# Reading a charged groove: a nanobody against a SelB winged-helix domain

## The problem this site poses

The target is the elongation factor SelB fourth winged-helix domain-containing protein from an unclassified Mycobacterium. Its site is a chemical patchwork. Several arginines and a lysine make it strongly positive, one glutamate sits among them, and between the charges lie small alanines, a glycine and a few greasy side chains. A binder must answer charge in some places and offer a snug, water-shy surface in others.

The binder is a nanobody, with three variable loops called CDR1, CDR2 and CDR3. Structures and outcomes alike are computed here, not measured, so whether any design really binds is unknown. Residues are numbered sequentially along each chain shown, not by an antibody scheme.

Target sequence: MPQRLERHARRDVVLARPLPARVDKAVRAIEEWLAAEPFRAPEAAELADLKLGPRELAAAVRAGRLARIADGVVLGPDAFDRAADVLAKLPQPFTVSEARRALGTTRRVAVPLLERLDDRRVTRRAGDGTRTMV

Starting nanobody, the first running best: QVQLVESGGGLVQAGGSLRLSCAASGSDGPIISMGWYRQAPGKQREVVATSTLQVYIYYADSVKGRFTISRDNDKNTVDLQMNNLKPEDTADYYCRATYFEDEDTLAYYWGQGTQVTVSS

Predicted starting complex, target first:
């Protein structure tokens, strides 16, 4: 076996480990509806119907299939980029309510999403709670 | 109380076209998304096409290039132009709308459905 095969295998893009078949099927269902409605995070009842508890969700996040926004709130892995595109079109500065409406979602999703965007320095939060794109 | 009314279904030969239309009434606020889903006998309901916030459009892979969704936010209508229809497109087609019920809650409404049959 050539030594380059060994180095190539070690330096290949590390693909996420496959999810168990049941979890993979459930995650694909979530991926499909997030493709249709990017900021409609599954509700607790919907996650329960899919039998996706904290362990299963953590596995999907580690696999790069979902992004955790807050406890019990998952979106697609491109959610931050999509949110940035939407929010950049708003008059600056904007409120949480204006962001929520532009994203087409609820406060349960919008608030933690904005907090994550602040942490990523995509948005800047002012003392009055309004935000501006950085 | 939001109501959705579909029209445009029917029987068509393979290769033909149909245009489905859905009108929403009774909304207290802007519609977040409108779209079309379908359910063939013995199968799960699946997404066909959706239009979210007017500028984001999604199509299922099985219909890309053949179906076109269009939305009129002034009339709260969404249409689905279905071209080059195939027997596997035979299904009940349902309109769905997503609304703000309040700032903490989304509401989801379905139409009654319209039957599309594509014969060989």
């Amino acid at each position: 076996m050539p030594q380059r095969l060994e180095r190539h295998a070690r330096r290949d893009v590390v693909l996420a480990r496959p999810l168990p078949a049941r979890v993979d099927k459930a995650v694909r269902a979530i991926e499909e509806w997030l493709a249709a409605e990017p900021f409609r995070a599954p509700e607790a009842a919907e996650l329960a119907d899919l039998k996706l508890g904290p362990r299963e969700l953590a596995a999907a996040v580690r696999a790069g299939r979902l992004a955790r926004i807050a406890d019990g709130v998952v979106l697609g892995p491109d959610a931050f980029d999509r949110a940035a595109d939407v929010l950049a079109k708003l008059p600056q500065p904007f409120t949480v309510s204006e962001a929520r409406r532009a994203l087409g979602t609820t406060r349960r999703v919008a608030v933690p999403l904005l907090e994550r965007l602040d942490d990523r320095r995509v948005t800047r939060r002012a003392g009055d709670g309004t935000r501006t794109m950085v | 109380q939001v109501q959705l009314v579909e029209s445009g279904g029917g029987l068509v030969q393979a290769g033909g076209s149909l245009r489905l239309s859905c009108a929403a009434s009774g909304s207290d606020g802007p519609i977040i998304s409108m779209g079309w889903y379908r359910q063939a006998p013995g199968k799960q309901r699946e997404v066909v096409a959706t239009s979210t916030l007017q500028v984001y459009i999604y199509y299922a892979d099985s219909v890309k290039g053949r179906f076109t969704i269009s939305r009129d936010n002034d009339k709260n209508t969404v249409d689905l132009q279905m071209n080059n229809l195939k027997p596997e497109d035979t299904a009940d087609y349902y309109c769905r709308a997503t609304y703000f019920e309040d700032e903490d809650t989304l509401a989801y409404y379905w139409g009654q459905g319209t039957q599309v049959t594509v014969s060989s």

## CDR2 and CDR1 beside the target's Ala35 to Glu37

The first mutant has one swap in CDR2: isoleucine in place of Tyr56. What happens when a polar aromatic becomes purely greasy?

Prediction: the swap is harmless, with affinity about level, and the running best stays as it was. Tyr56 hydrogen-bonds to the backbone of the target's Ala35 and to Arg82, and packs against Ala35, Pro38 and Arg82. Ile56 keeps only the packing on Pro38. The contacts don't explain why so much can go at so little predicted cost.

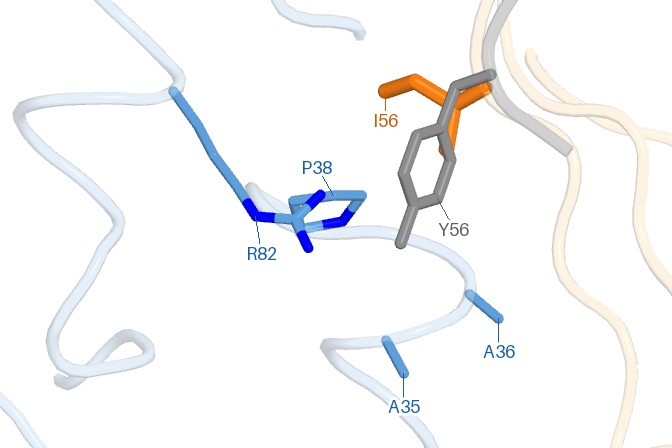
Isoleucine in place of Tyr56, with the old side chain in gray, the new one in orange and the target's Ala35, Ala36, Pro38 and Arg82 in blue. Only one of the repeated predictions is pictured each time, with dashes for its possible hydrogen bonds; the text counts only contacts that most of the models share.

Next comes a swap in CDR1: histidine in place of Ser33. Can this spot take a larger side chain?

Prediction: the swap is harmful, and by a wide margin, so it is dropped. Ser33 hydrogen-bonds to the target's Glu37. The model cannot place the mutant reliably, so no new contacts can be read. Histidine's extra bulk is a likely reason.

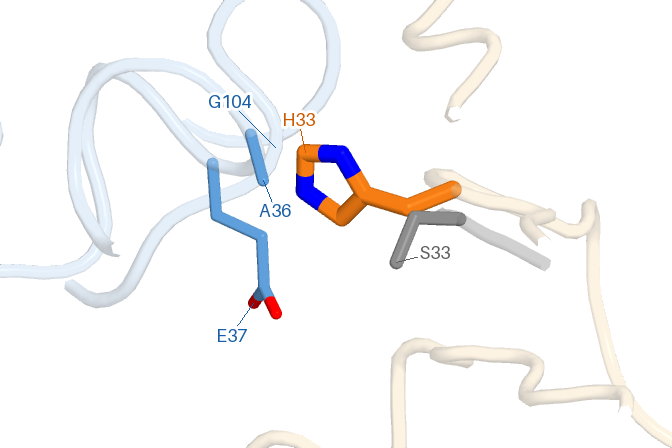
Histidine in place of Ser33, drawn with the target's Ala36, Glu37 and Gly104.

## CDR3 among the target's arginines

This mutant puts serine in place of Asp102, in CDR3. Does losing a negative charge matter here?

Prediction: the swap is helpful, and Ser102 joins the running best. Yet both the old and the new side chain only graze the target's Arg100. Giving up a negative charge near an arginine would not normally look like a gain, and the contacts don't account for this one.

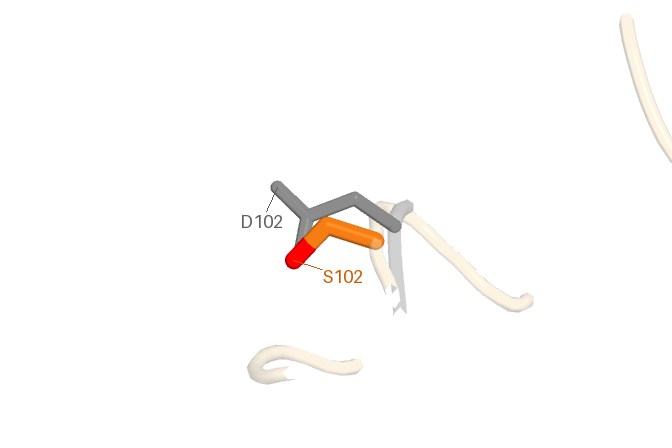
Serine in place of Asp102, with no target residue close enough to be drawn.

Three swaps now arrive together: glycine in place of Leu53 in CDR2, and, in CDR3, tyrosine in place of Phe100 and aspartate in place of Tyr108. What does the set do?

Prediction: affinity rises, and all three swaps are carried forward. Leu53 packs on the target's Ala102 and Leu103, whereas Gly53 merely brushes Arg101 and Ala102. Phe100 packs on Arg101 and Gly104; Tyr100 packs on Arg100 and Thr105 and hydrogen-bonds to the backbone of both. Tyr108 packs on Arg40, while Asp108 forms a salt bridge with it. Elsewhere, Ser33 and Thr98 lose their hydrogen bonds to Glu37, and Val47 moves from Glu32 to Ala36. Opposite charges meeting at Arg40 may contribute, but no mutant separates the three swaps.

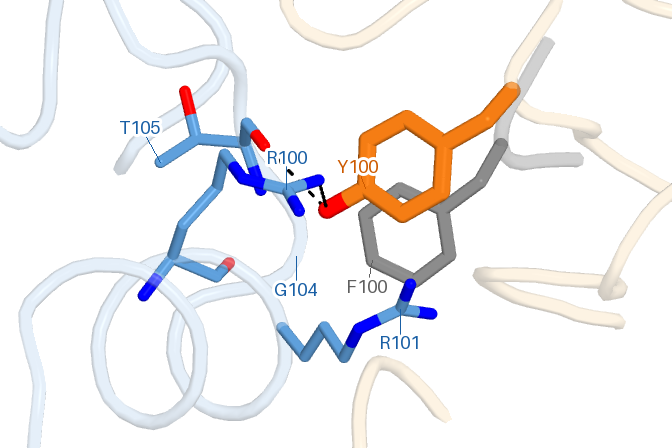
Tyrosine in place of Phe100, drawn with the target's Arg100, Arg101, Gly104 and Thr105.

The next mutant has serine in place of Arg96, also in CDR3. How much rests on this positive charge?

Prediction: the effect is strongly negative, and Arg96 stays. It forms a salt bridge with the target's Glu37, although it also sits near the like charge of Arg40. The mutant has no dependable modelled position, but serine carries no charge to pair with Glu37, which probably matters.

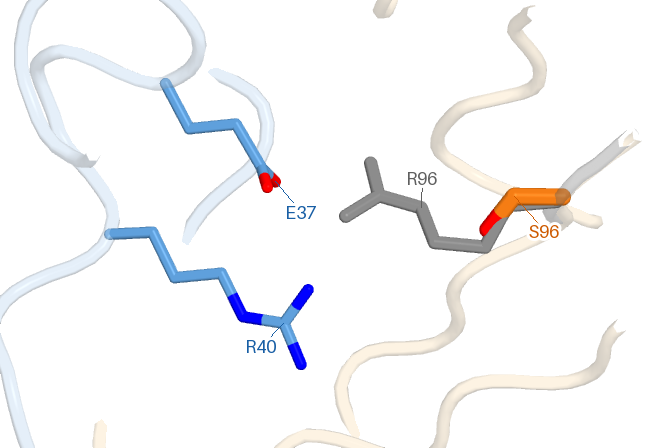
Serine in place of Arg96, laid onto the earlier design's pose, with the target's Glu37 and Arg40.

## Around the target's Gly104 and Arg107

Here tyrosine stands in place of Ile32, in CDR1. Is a larger, more polar side chain useful beside a glycine?

Prediction: binding is greatly weakened, and the swap is rejected. Ile32 packs on the target's Gly104. Tyr32 looks busier, packing on Arg40 and Gly104 and hydrogen-bonding to the backbone of Gly104, while Ser33 regains its bond to Glu37. But Tyr100 loses its packing on Arg100 and its hydrogen bond to that residue's backbone, and Val47 leaves Ala36. The larger ring may disturb its neighbors.

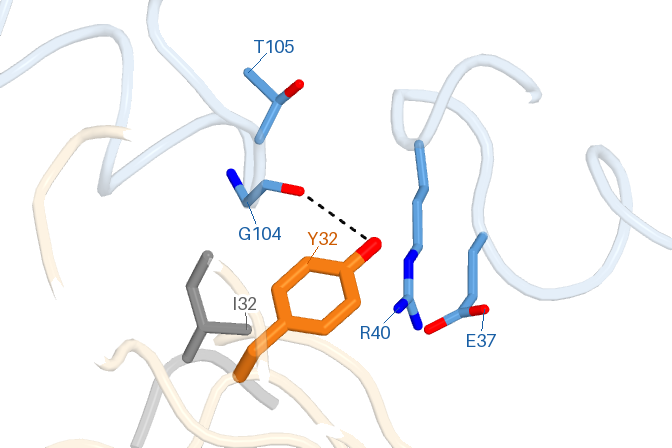
Tyrosine in place of Ile32, drawn with the target's Glu37, Arg40, Gly104 and Thr105.

Now tyrosine takes the place of Asp104, in CDR3. Can an aromatic replace a negative charge near arginines?

Prediction: the swap is harmless, leaving affinity essentially unchanged, and the running best keeps Asp104. That aspartate lightly touches the target's Thr106, Arg107 and Arg108. Tyr104 packs on Arg107 and hydrogen-bonds to it. Perhaps these gains are offset by the lost negative charge.

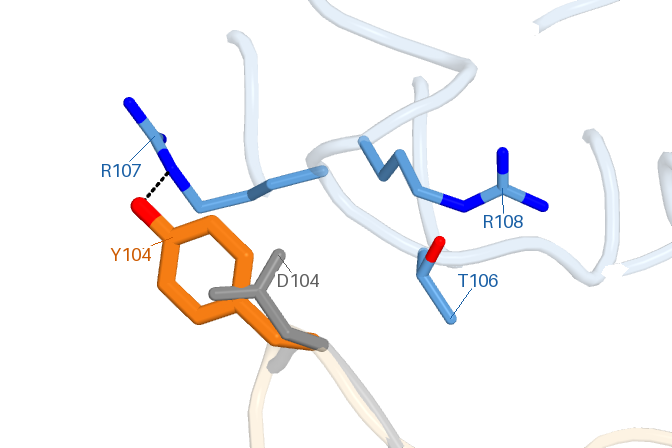
Tyrosine in place of Asp104, drawn with the target's Thr106, Arg107 and Arg108.

## The CDR2 tip and the CDR3 aromatic

This mutant carries leucine in place of Gln54, at the tip of CDR2. Does the tip do better polar or greasy?

Prediction: the swap strengthens binding, and Leu54 enters the running best. Gln54 has no steady contact with the target. Leu54 packs on Lys89, Leu90 and Ala102, and its backbone hydrogen-bonds with that of Ala102. A greasy side chain plausibly suits Leu90 and Ala102 better than a polar one.

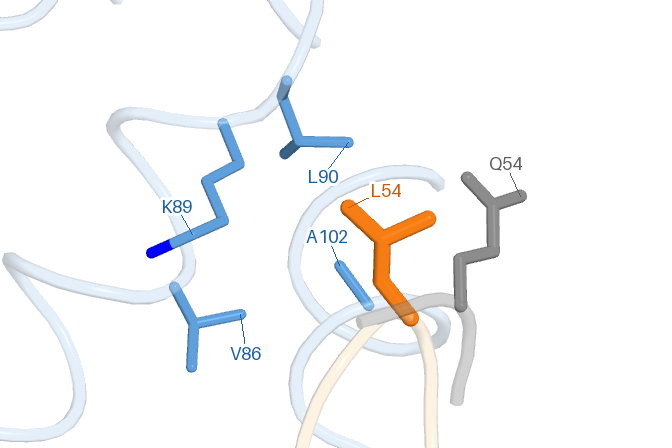
Leucine in place of Gln54, drawn with the target's Val86, Lys89, Leu90 and Ala102.

Back in CDR3, the swap is tryptophan in place of Tyr100. Is a bigger aromatic a better one?

Prediction: affinity falls, and Tyr100 is kept. Both residues pack on the target's Arg100 and Arg101 and hydrogen-bond to the backbone of Thr105. Trp100 adds packing on Gly104 but loses packing on Thr105 and the hydrogen bond to the backbone of Arg100. That lost bond is a reasonable suspect.

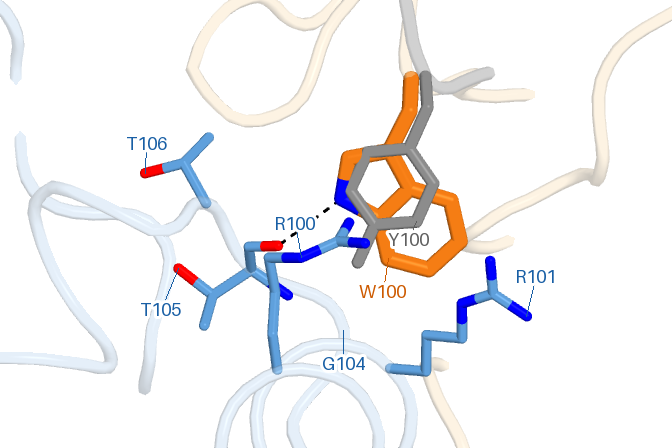
Tryptophan in place of Tyr100, drawn with the target's Arg100, Arg101, Gly104, Thr105 and Thr106.

In CDR2, phenylalanine now stands in place of Tyr58. Does the hydroxyl group earn its place?

Prediction: the swap is harmless, with no real change, and Tyr58 remains. Either ring packs on the target's Ala35 and Ala36. Since the hydroxyl makes no noted contact with the target, losing it should cost little.

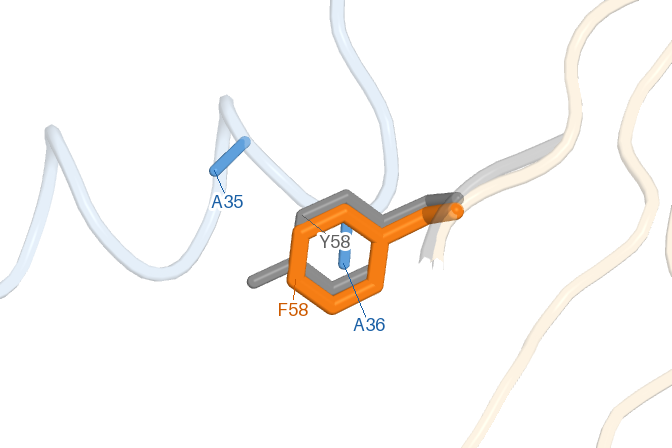
Phenylalanine in place of Tyr58, drawn with the target's Ala35 and Ala36.

The next mutant combines glycine in place of Ser33 in CDR1 with arginine in place of Gly53 and phenylalanine in place of Leu54 in CDR2. What becomes of the tip?

Prediction: the combined effect is negative, and none of the swaps is kept. Ser33 and Gly53 touch the target only lightly, and their replacements make no steady contact. Phe54 still packs on Leu90 and Ala102 but loses Lys89 and the backbone hydrogen bond with Ala102. Val55 also lets go of Lys89, and Glu103 trades a backbone hydrogen bond with Arg107 for a salt bridge with Arg100. One more positive charge at a positive site may not help, though the blame cannot be divided.

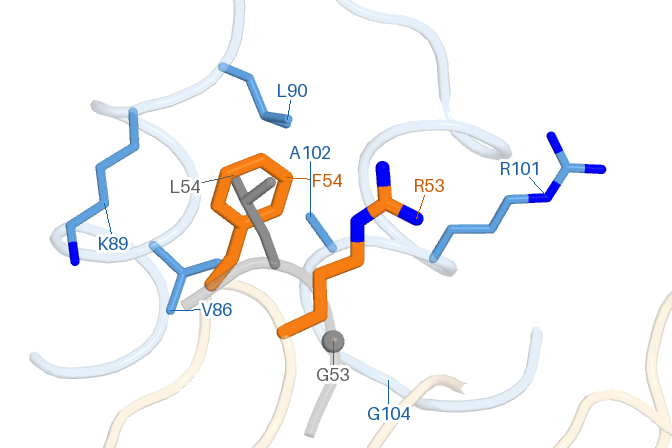
Phenylalanine in place of Leu54 and arginine in place of Gly53, drawn with the target's Val86, Lys89, Leu90, Arg101, Ala102 and Gly104.

An earlier swap returns on the updated running best: isoleucine in place of Tyr56. Does the new background matter?

Prediction: this time the swap is helpful, and Ile56 is carried forward. Tyr56 packs on the target's Pro38 and hydrogen-bonds to Arg82 and the backbone of Ala35. Ile56 gives up those bonds but packs on Pro38, Phe39, Val86 and Leu103. In the first background it reached only Pro38, so the greasy company it now finds is a likely reason.

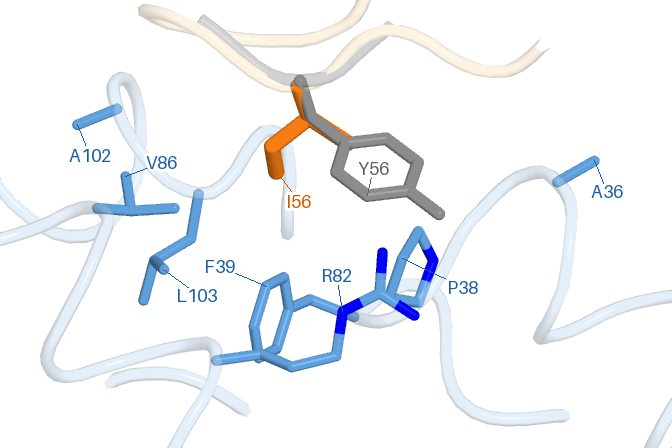
Isoleucine in place of Tyr56, drawn with the target's Ala36, Pro38, Phe39, Arg82, Val86, Ala102 and Leu103.

Three swaps come next: valine in place of Thr52 and valine in place of Leu54, both in CDR2, with tryptophan in place of Tyr100 in CDR3. Can a shorter greasy tip serve?

Prediction: the set weakens binding, and the running best is unchanged. Val54 keeps the backbone hydrogen bond and packing with the target's Ala102 but loses Lys89 and Leu90. Val52, like Thr52, makes only light contacts. Trp100 again lacks the hydrogen bond to the backbone of Arg100. Tryptophan was also unfavorable alone, but the valines' shares remain unknown.

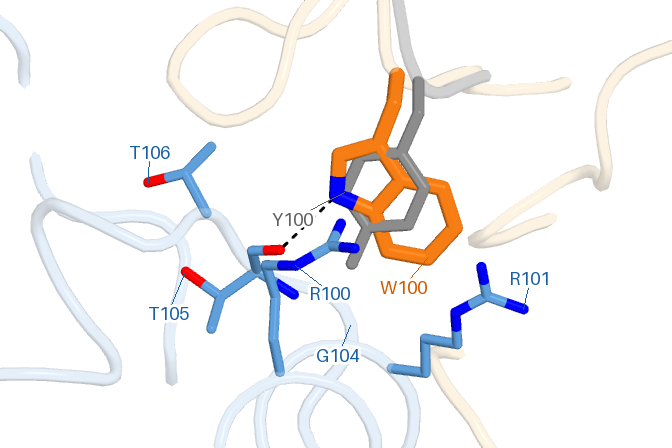
Tryptophan in place of Tyr100, drawn with the target's Arg100, Arg101, Gly104, Thr105 and Thr106.

## CDR1 and CDR3 together

This mutant pairs alanine in place of Ile32 in CDR1 with serine in place of Thr105 in CDR3. What does trimming both do?

Prediction: affinity increases, and both swaps are adopted. Ala32 still packs on the target's Gly104, and Ser105, like Thr105, just grazes Thr106. Tyr100 even loses its packing on Arg100. The contacts show no clear source for the gain, and the two swaps are not separated.

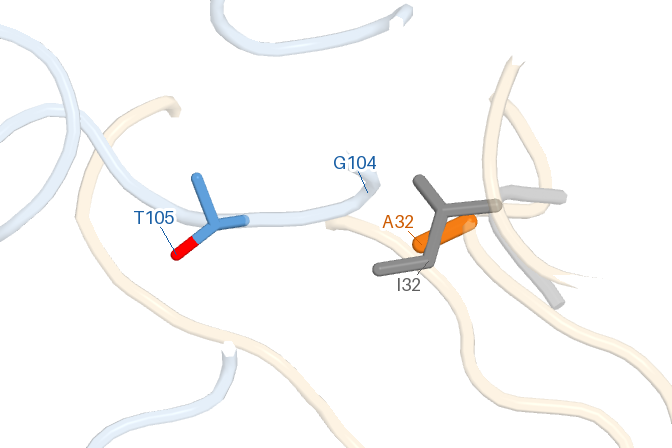
Alanine in place of Ile32, drawn with the target's Gly104 and Thr105.

Finally, glycine in place of Ser33 in CDR1 joins lysine in place of Arg96 and aspartate in place of Ser105 in CDR3. Is keeping the charge at position 96 enough?

Prediction: affinity decreases, and the running best stands. Lys96 retains the salt bridge with the target's Glu37, and Asp105 touches Thr106 as lightly as serine does. Gly33 loses Ser33's light touch on Glu37. The whole pose shifts, and Ala32 comes away from Gly104. Which swap is responsible cannot be told.

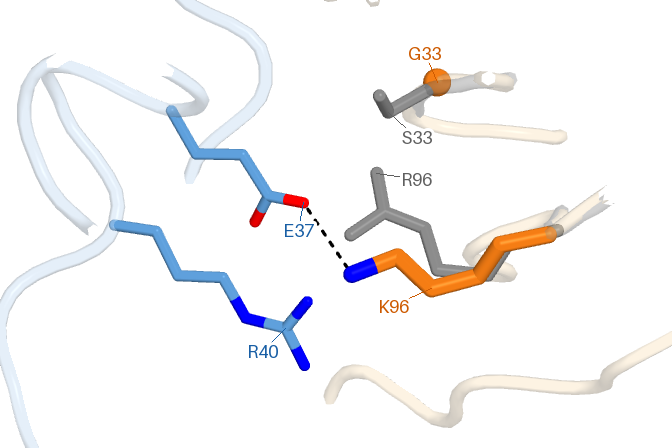
Lysine in place of Arg96 and glycine in place of Ser33, drawn with the target's Glu37 and Arg40.

The overall best is therefore the mutant that brought in Ala32 and Ser105. Its predicted affinity is far above the starting design's, and its modelled interface is confident.

Final nanobody: QVQLVESGGGLVQAGGSLRLSCAASGSDGPIASMGWYRQAPGKQREVVATSTGLVIIYYADSVKGRFTISRDNDKNTVDLQMNNLKPEDTADYYCRATYYESEDSLADYWGQGTQVTVSS

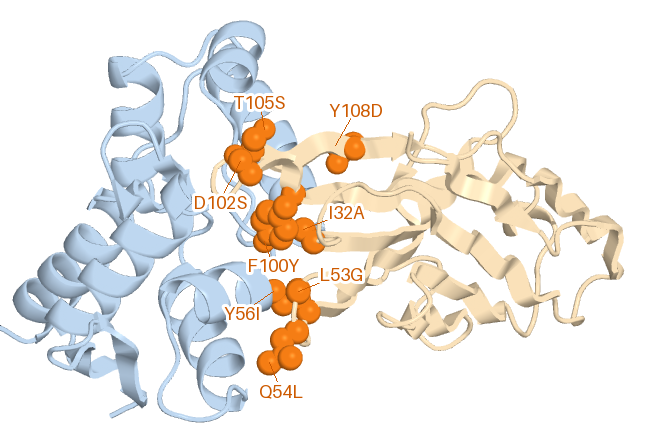
The whole final complex, with the target in pale blue, the binder in pale orange and the side chains that differ from the start as orange spheres.

## What this target wants from a binder

The predictions favor a greasy CDR2 tip. Leucine at position 54 reaches the target's Lys89, Leu90 and Ala102, and isoleucine at 56 pays off once it can pack among Pro38, Phe39, Val86 and Leu103. Position 58 wants an aromatic ring against Ala35 and Ala36; tyrosine and phenylalanine serve equally.

In CDR3, position 96 needs a positive charge for Glu37. Arginine is the safe choice, since lysine was tried only within a losing set. Tyrosine suits position 100, where its hydrogen bonds reach the backbone of Arg100 and Thr105. Negative charge fits at 108, facing Arg40, though aspartate arrived there with other swaps. Glu103, never varied, forms a salt bridge with Arg107 in the final model. Position 104 tolerates aspartate or tyrosine.

Near Gly104, a small residue at 32 is favored, with the doubt that alanine came paired with another swap. The predictions advise against tyrosine at 32, histidine at 33, an uncharged residue at 96 and tryptophan at 100. Arginine at 53 is also suspect, though it was never tested alone. The gain from serine at 102 is best taken as a result without a visible reason.